# Nanobody design review: a bacterial ASCH domain-containing protein

Target, an ASCH domain-containing protein from bacteria: MASEPPERGLLIREPYATYLVSGQKRWELRRYPTQVRGRVGIVSRRGWIGTAVLHEVLGPFTLEQLSRPEAQRLHRADPRFLHAYAKGQPLYVWVFTEPEAFETPVPLARPPGSMVWVRLREALPDRCHSPSSPSDEAATPQSPPADEWQ

Starting nanobody, numbered sequentially along the chain: AVQLQASGGGFVQPGGSLRLSCAASGFIFSANSMGWFRQAPGKEREFVSYIIIALVITYYADSVKGRFTISRDNSKNTVYLQMNSLRAEDTATYYCAKTYRRSAGSREPGADYWGQGTQVTVSS

The two are predicted to dock like this:
Amino acid sequence: MASEPPERGLLIREPYATYLVSGQKRWELRRYPTQVRGRVGIVSRRGWIGTAVLHEVLGPFTLEQLSRPEAQRLHRADPRFLHAYAKGQPLYVWVFTEPEAFETPVPLARPPGSMVWVRLREALPDRCHSPSSPSDEAATPQSPPADEWQ
Amino acid sequence: AVQLQASGGGFVQPGGSLRLSCAASGFIFSANSMGWFRQAPGKEREFVSYIIIALVITYYADSVKGRFTISRDNSKNTVYLQMNSLRAEDTATYYCAKTYRRSAGSREPGADYWGQGTQVTVSS
Repeated sequence: MASEPPERGLLIREPYATYLVSGQKRWELRRYPTQVRGRVGIVSRRGWIGTAVLHEVLGPFTLEQLSRPEAQRLHRADPRFLHAYAKGQPLYVWVFTEPEAFETPVPLARPPGSMVWVRLREALPDRCHSPSSPSDEAATPQSPPADEWQ
Repeated sequence: AVQLQASGGGFVQPGGSLRLSCAASGFIFSANSMGWFRQAPGKEREFVSYIIIALVITYYADSVKGRFTISRDNSKNTVYLQMNSLRAEDTATYYCAKTYRRSAGSREPGADYWGQGTQVTVSS
């Protein structure tokens, strides 16, 4: 990993963040779509644990549609957690590819509150001010990473 | 690299049938959506059908509903278009594509990767 960190990290609850960077999970379920595409960091309680490419967004779909076995194998969500998260609303599928897991999580100064995205360069404990462009406003305030970060 | 290889076109009389195939590689097949578009000479490429592969949720343009069926085979990473009751106006080059959801208000998907076309000619 000699390149710059990805601009953004996606906050995902464990164990789903770990499943994502390992390739066991390809579908991240969210209440809202996003315009963000490309490689992003994957962040959980463990810190910055890896990266994956946000390739595409599908949906929205009902929980009944997402309960099919093939879909279950892709999103790997516990049905009870998913019911609590969806709160009766259909969910969007964020399709991830090219997962990369770090051997050791990178510590991260996580902002307080419920957030979907973190700007990795600003959240790293030992930030170097490299000549990278400021990120834009692809902020999606409607996508908490789960109603509870916990 | 994403590769999409369409085949199965040909010449057929009106009322006949053809089955198109699109073999896909370079991405996780079952995690995505794919579809078919067509382009007749002198016309814009138009949407025909698409499928959300893992969910087997299918969509069709009005002009082909009831006559065309999209399907997939996960073991072969292949999407099919069964075309029945073909008409002269179905004559076109058919393209398979890896699709994505357009913004709200659009009934048709976008496509970010395209296969080479396969010719379908319906003529008596």

All structures and outcomes here come from computation, not measurement.

1. With L to F at position 55 and Y to F at position 113, the binder is a far weaker predicted hit than the incumbent, here the starting design. In CDR2, L55 rests against target W27 and F61 and makes a backbone hydrogen bond to target R68, while binder Y113 has no lasting contact. The variant cannot be placed reliably. A rigid ring may fit poorly where leucine sits, but the two edits are not separated.

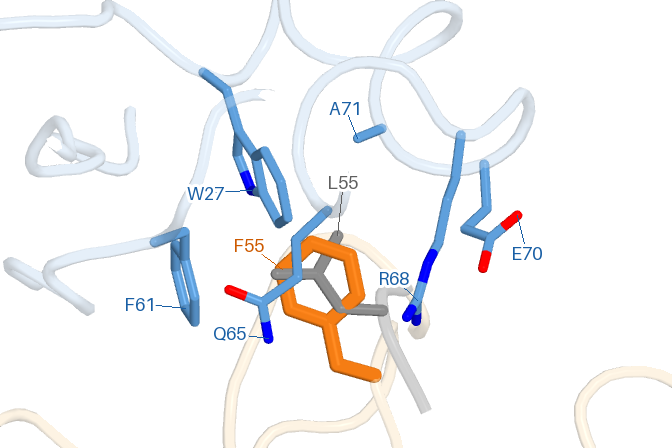
L to F at position 55, old side chain gray and new orange, with target W27, F61 and R68 in blue. Here and below, any dashes link polar atoms that lie close in one sampled model; only those that persist from model to model count as bonds in the text.

2. Against the target, the design with S to G at position 30 is predicted to perform far worse than the incumbent. This CDR1 serine only grazes target W27, E70 and L74, and the glycine variant has no dependable pose. Such light contacts do not explain so large a loss.

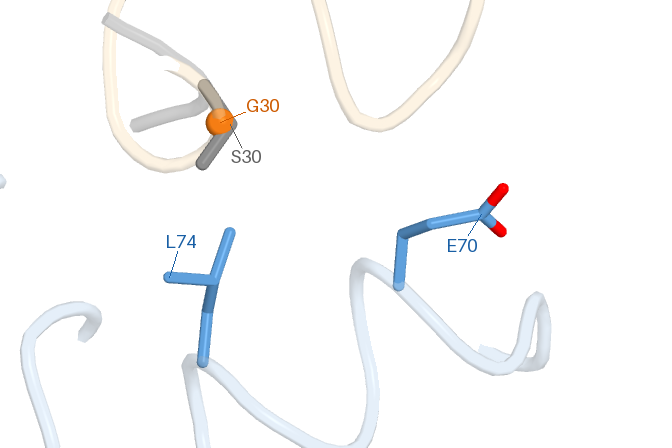
S to G at position 30, beside target E70 and L74.

3. The computed outcome of S to F at position 30 with T to V at position 99 is a large loss of engagement. Both original side chains are marginal contacts, with T99 in CDR3 just reaching target E56. Each edit removes a hydroxyl and phenylalanine adds bulk, but without a trustworthy complex the cause stays open.

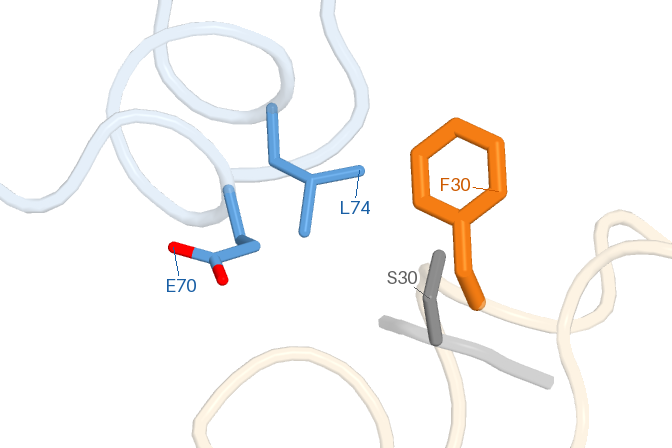
S to F at position 30, near target E70 and L74.

4. With S to W at position 30 and L to E at position 55, the modelled complex holds far less tightly than the incumbent's. Its geometry is uncertain. Placing a carboxylate against target W27 and F61 could be costly, as could fitting tryptophan into a serine's space.

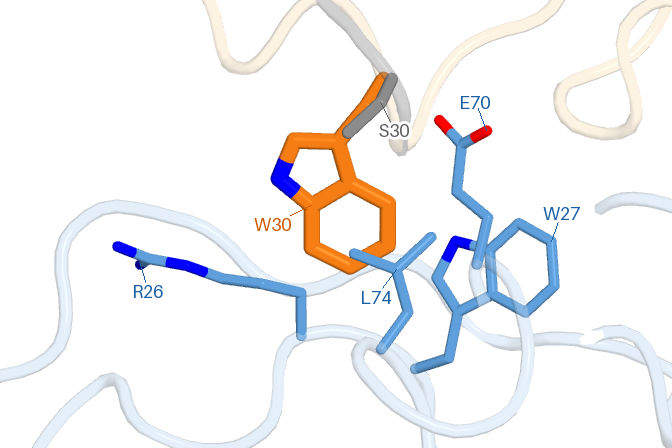
S to W at position 30, overlaid on the earlier pose with target R26, W27, E70 and L74.

5. Predicted affinity after T to Q at position 99 and R to M at position 101 stands far below the incumbent's. Binder R101 hydrogen-bonds to the backbone of target G59, and methionine's side chain cannot donate that bond. This may contribute, though the second edit and an unresolved pose prevent a firm attribution.

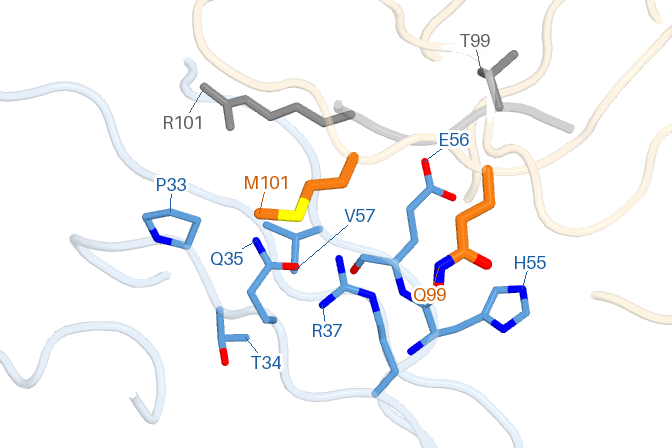
T to Q at position 99 and R to M at position 101, with target residues including H55, E56 and V57.

6. With I to N at position 57, modelled binding falls far short of the incumbent's. The CDR2 isoleucine lies against target F61 and Q65. No convincing pose emerges with asparagine, whose polar amide is plausibly a poor replacement for hydrocarbon beside an aromatic ring.

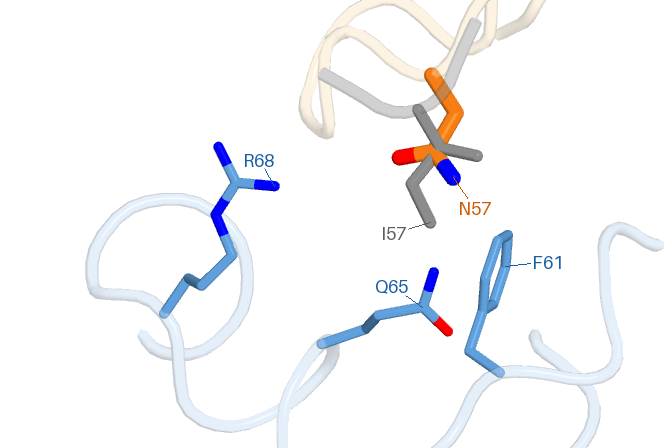
I to N at position 57, with target F61, Q65 and R68.

7. The binder with S to N at position 30 is a weaker predicted hit than the incumbent. Serine's faint contacts with target W27, E70 and L74 again give way to an uncertain placement. Since both smaller and larger replacements lose, serine may support the shape of CDR1.

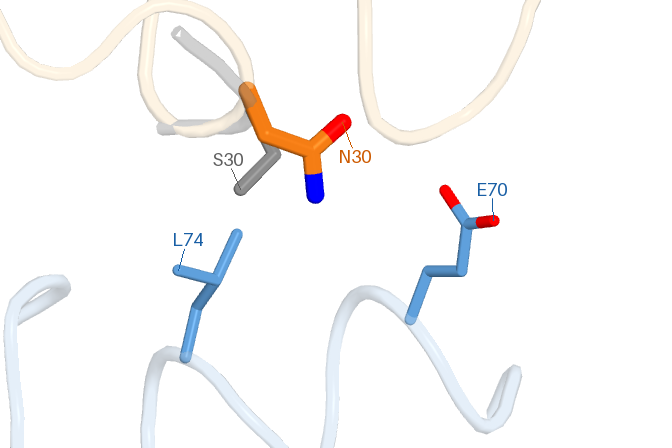
S to N at position 30, alongside target E70 and L74.

8. Against the target, the design with R to K at position 102 is predicted to perform better, and it becomes the incumbent. The arginine has no stable partner, whereas lysine brushes target R37. Elsewhere, binder D112 gains a hydrogen bond to target H55 as binder K98 loses its hold on that residue, and binder A31 loses its backbone bond to target W27. The benefit may come from this rearrangement more than from lysine's own contact.

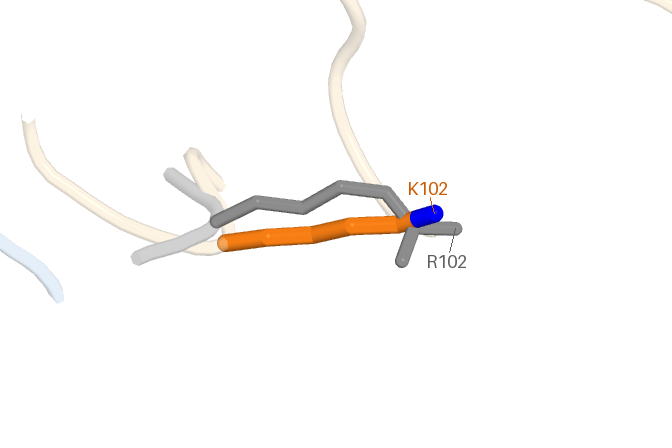
R to K at position 102, with the earlier binder overlaid on the new pose and no target residue close enough to draw.

9. For V to G at position 56, the expected effect on engagement is a large loss. Valine makes only glancing contact with target R68, yet the variant has no reliable pose. Glycine may loosen the backbone that presents binder L55 and I57 to the target.

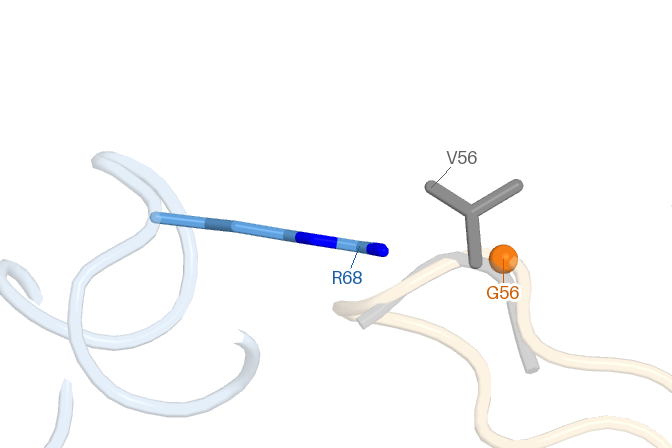
V to G at position 56, near target R68.

10. With A to Q at position 54 and D to S at position 112, the complex is predicted to be far less tight than the incumbent's. Binder A54 nestles against target W27 and E70 and bonds through its backbone to target R68, while binder D112 bonds to target H55. Crowding by glutamine or loss of the carboxylate could be responsible, but the new pose is too uncertain to tell.

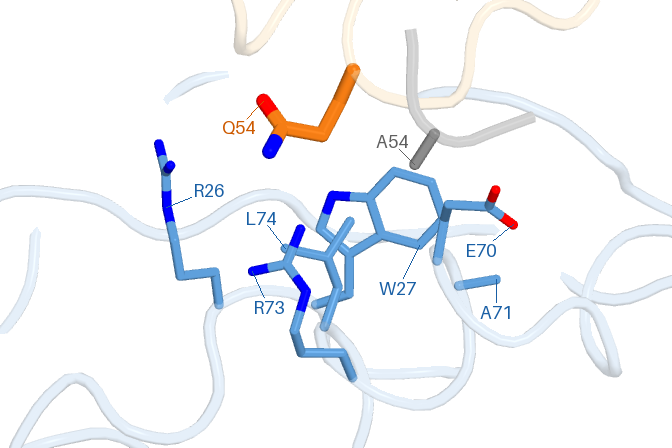
A to Q at position 54, among target residues including W27, E70 and L74.

11. Computed affinity after D to A at position 112 stands far below the incumbent's. Alanine's side chain cannot hydrogen-bond to target H55, and no well-defined complex results. This edit isolates the aspartate and suggests that its polar contact matters.

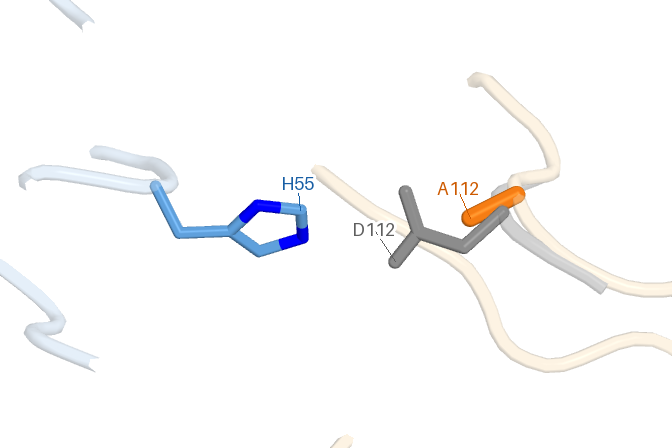
D to A at position 112, overlaid on the earlier pose beside target H55.

12. With A to L at position 104, predicted binding underperforms the incumbent's. The CDR3 alanine has no persistent contact, whereas leucine reaches target P33. Hydrogen bonds return from binder A31 to target W27 and from binder K98 to target H55, but binder D112 loses its bond. That exchange may outweigh the added packing.

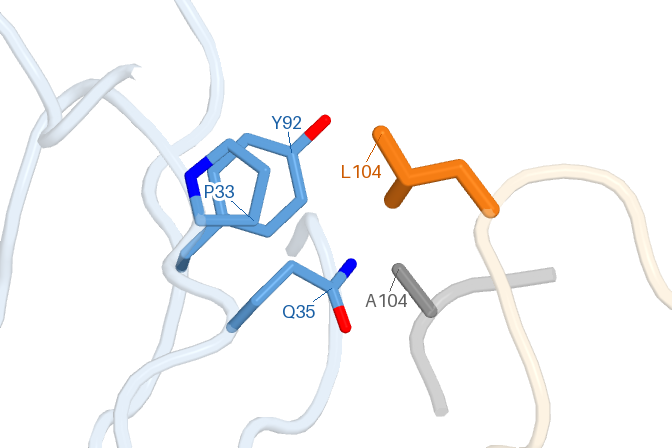
A to L at position 104, with target P33, Q35 and Y92.

13. The binder with A to Y at position 104 is a stronger predicted hit and takes over as incumbent, retaining K102. Tyrosine settles against target P33, V57 and Y92. Its backbone hydrogen-bonds to target Q35 and its side chain to the backbone of target G59, while binder K102 gains a backbone bond to target R37. Unlike leucine, it reaches target V57 and preserves the binder's D112 bond, which may explain the difference.

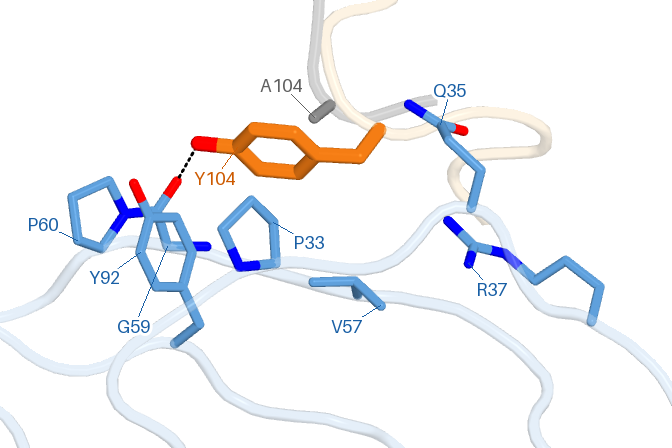
A to Y at position 104, with target P33, Q35, V57, G59 and Y92.

14. Against the target, the design with I to N at position 28 and R to H at position 101 is expected to perform far worse than the incumbent. Binder I28 leans on target R26, and binder R101 now contacts target L58 and makes a backbone bond to target E56. Either replacement could disturb that packing, but the variant has no credible pose to distinguish them.

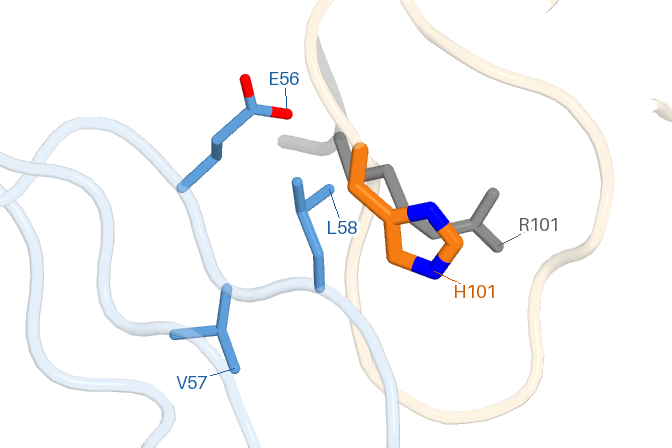
R to H at position 101, overlaid on the earlier pose with target E56, V57 and L58.

15. The modelled outcome of I to V at position 52 is a loss of engagement. Isoleucine spans target L58 and F61, while valine, one carbon smaller, keeps only F61. The pose shifts: binder A31 and K98 regain earlier contacts, but binder R101 and K102 lose their backbone bonds and Y104 leaves target P33. Isoleucine's reach may help hold the orientation that CDR3 needs.

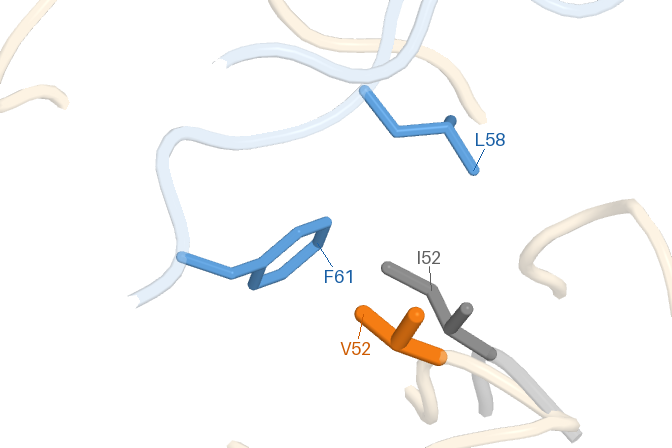
I to V at position 52, beside target L58 and F61.

16. With I to E at position 28 and Y to V at position 104, the complex is predicted to be far tighter, and both edits pass into the new incumbent. Binder E28 forms a salt bridge with target R26 where isoleucine offers only packing. Valine keeps contact with target V57 but gives up tyrosine's other interactions, and binder K102 loses its bond to target R37. Charge pairing is an appealing explanation, although neither edit is tested alone.

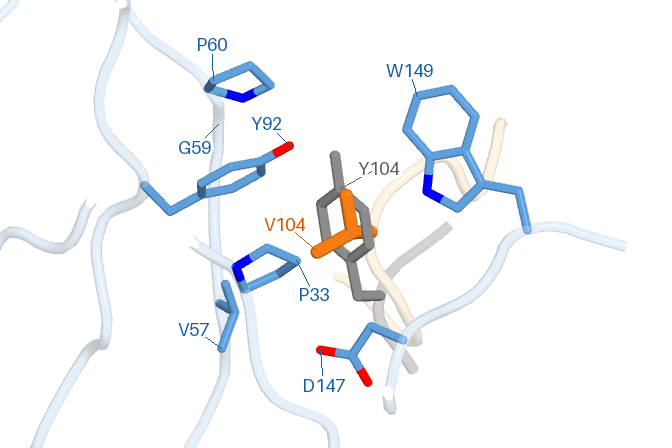
Y to V at position 104, with target residues including P33, V57 and Y92.

17. With Y to G at position 100 and A to Y at position 111, computed binding trails the incumbent's by a wide margin. Binder Y100 covers target H55 and E56, which glycine scarcely reaches. Unlike the alanine it replaces, Y111 engages target G38 and V53 and makes a backbone bond to target H55. The binder shifts, gaining backbone bonds elsewhere while its A54 loses the bond to target R68 and its L55 leaves target L66. The new contacts apparently fail to compensate.

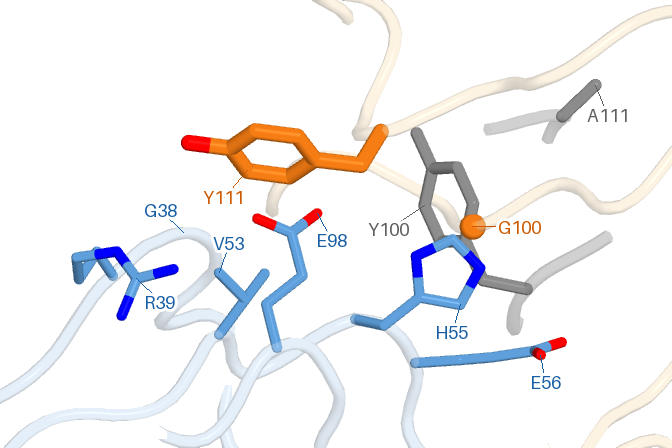
Y to G at position 100 and A to Y at position 111, with the earlier binder overlaid on the new pose near target G38, V53, H55 and E56.

Design 16 is the best overall, with a confidently modelled interface and predicted binding far better than the start's. Its net edits are I to E at position 28, R to K at position 102 and A to V at position 104.

Final sequence: AVQLQASGGGFVQPGGSLRLSCAASGFEFSANSMGWFRQAPGKEREFVSYIIIALVITYYADSVKGRFTISRDNSKNTVYLQMNSLRAEDTATYYCAKTYRKSVGSREPGADYWGQGTQVTVSS

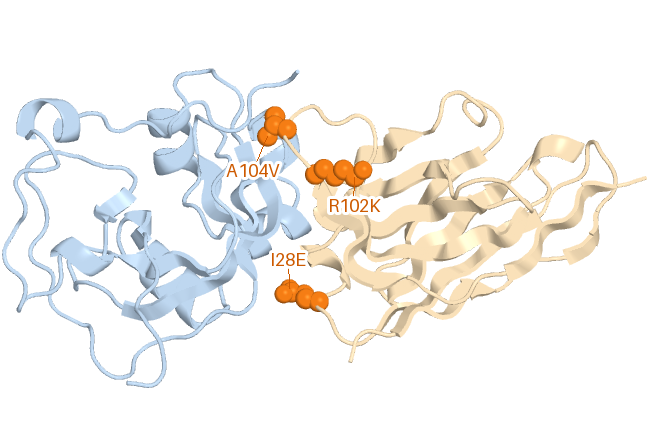
The final complex, with the target pale blue, the binder pale orange and side chains that differ from the start as orange spheres.

The predictions favor a hydrophobic CDR2, with binder I52, L55 and I57 around target F61, and a small A54 joining L55 against target W27. Around this core they favor polar partners: binder E28 for target R26, binder D112 for target H55, and the unvaried framework residues R72 and N74 for target E70. In CDR3, the preferred design keeps aromatic Y100 and long R101 along target H55 and E56, has lysine at 102, and reaches target V57 from position 104, where valine and tyrosine appear in improved designs and leucine does not. Support for binder positions 28, 54, 55, 100 and 101, and for V104, comes only from paired edits.

The predictions argue against replacing binder S30, putting glycine at 56, shortening I52, making I57 polar or removing the D112 carboxylate. Added contacts that come at the expense of the established ones tend to lower predicted binding.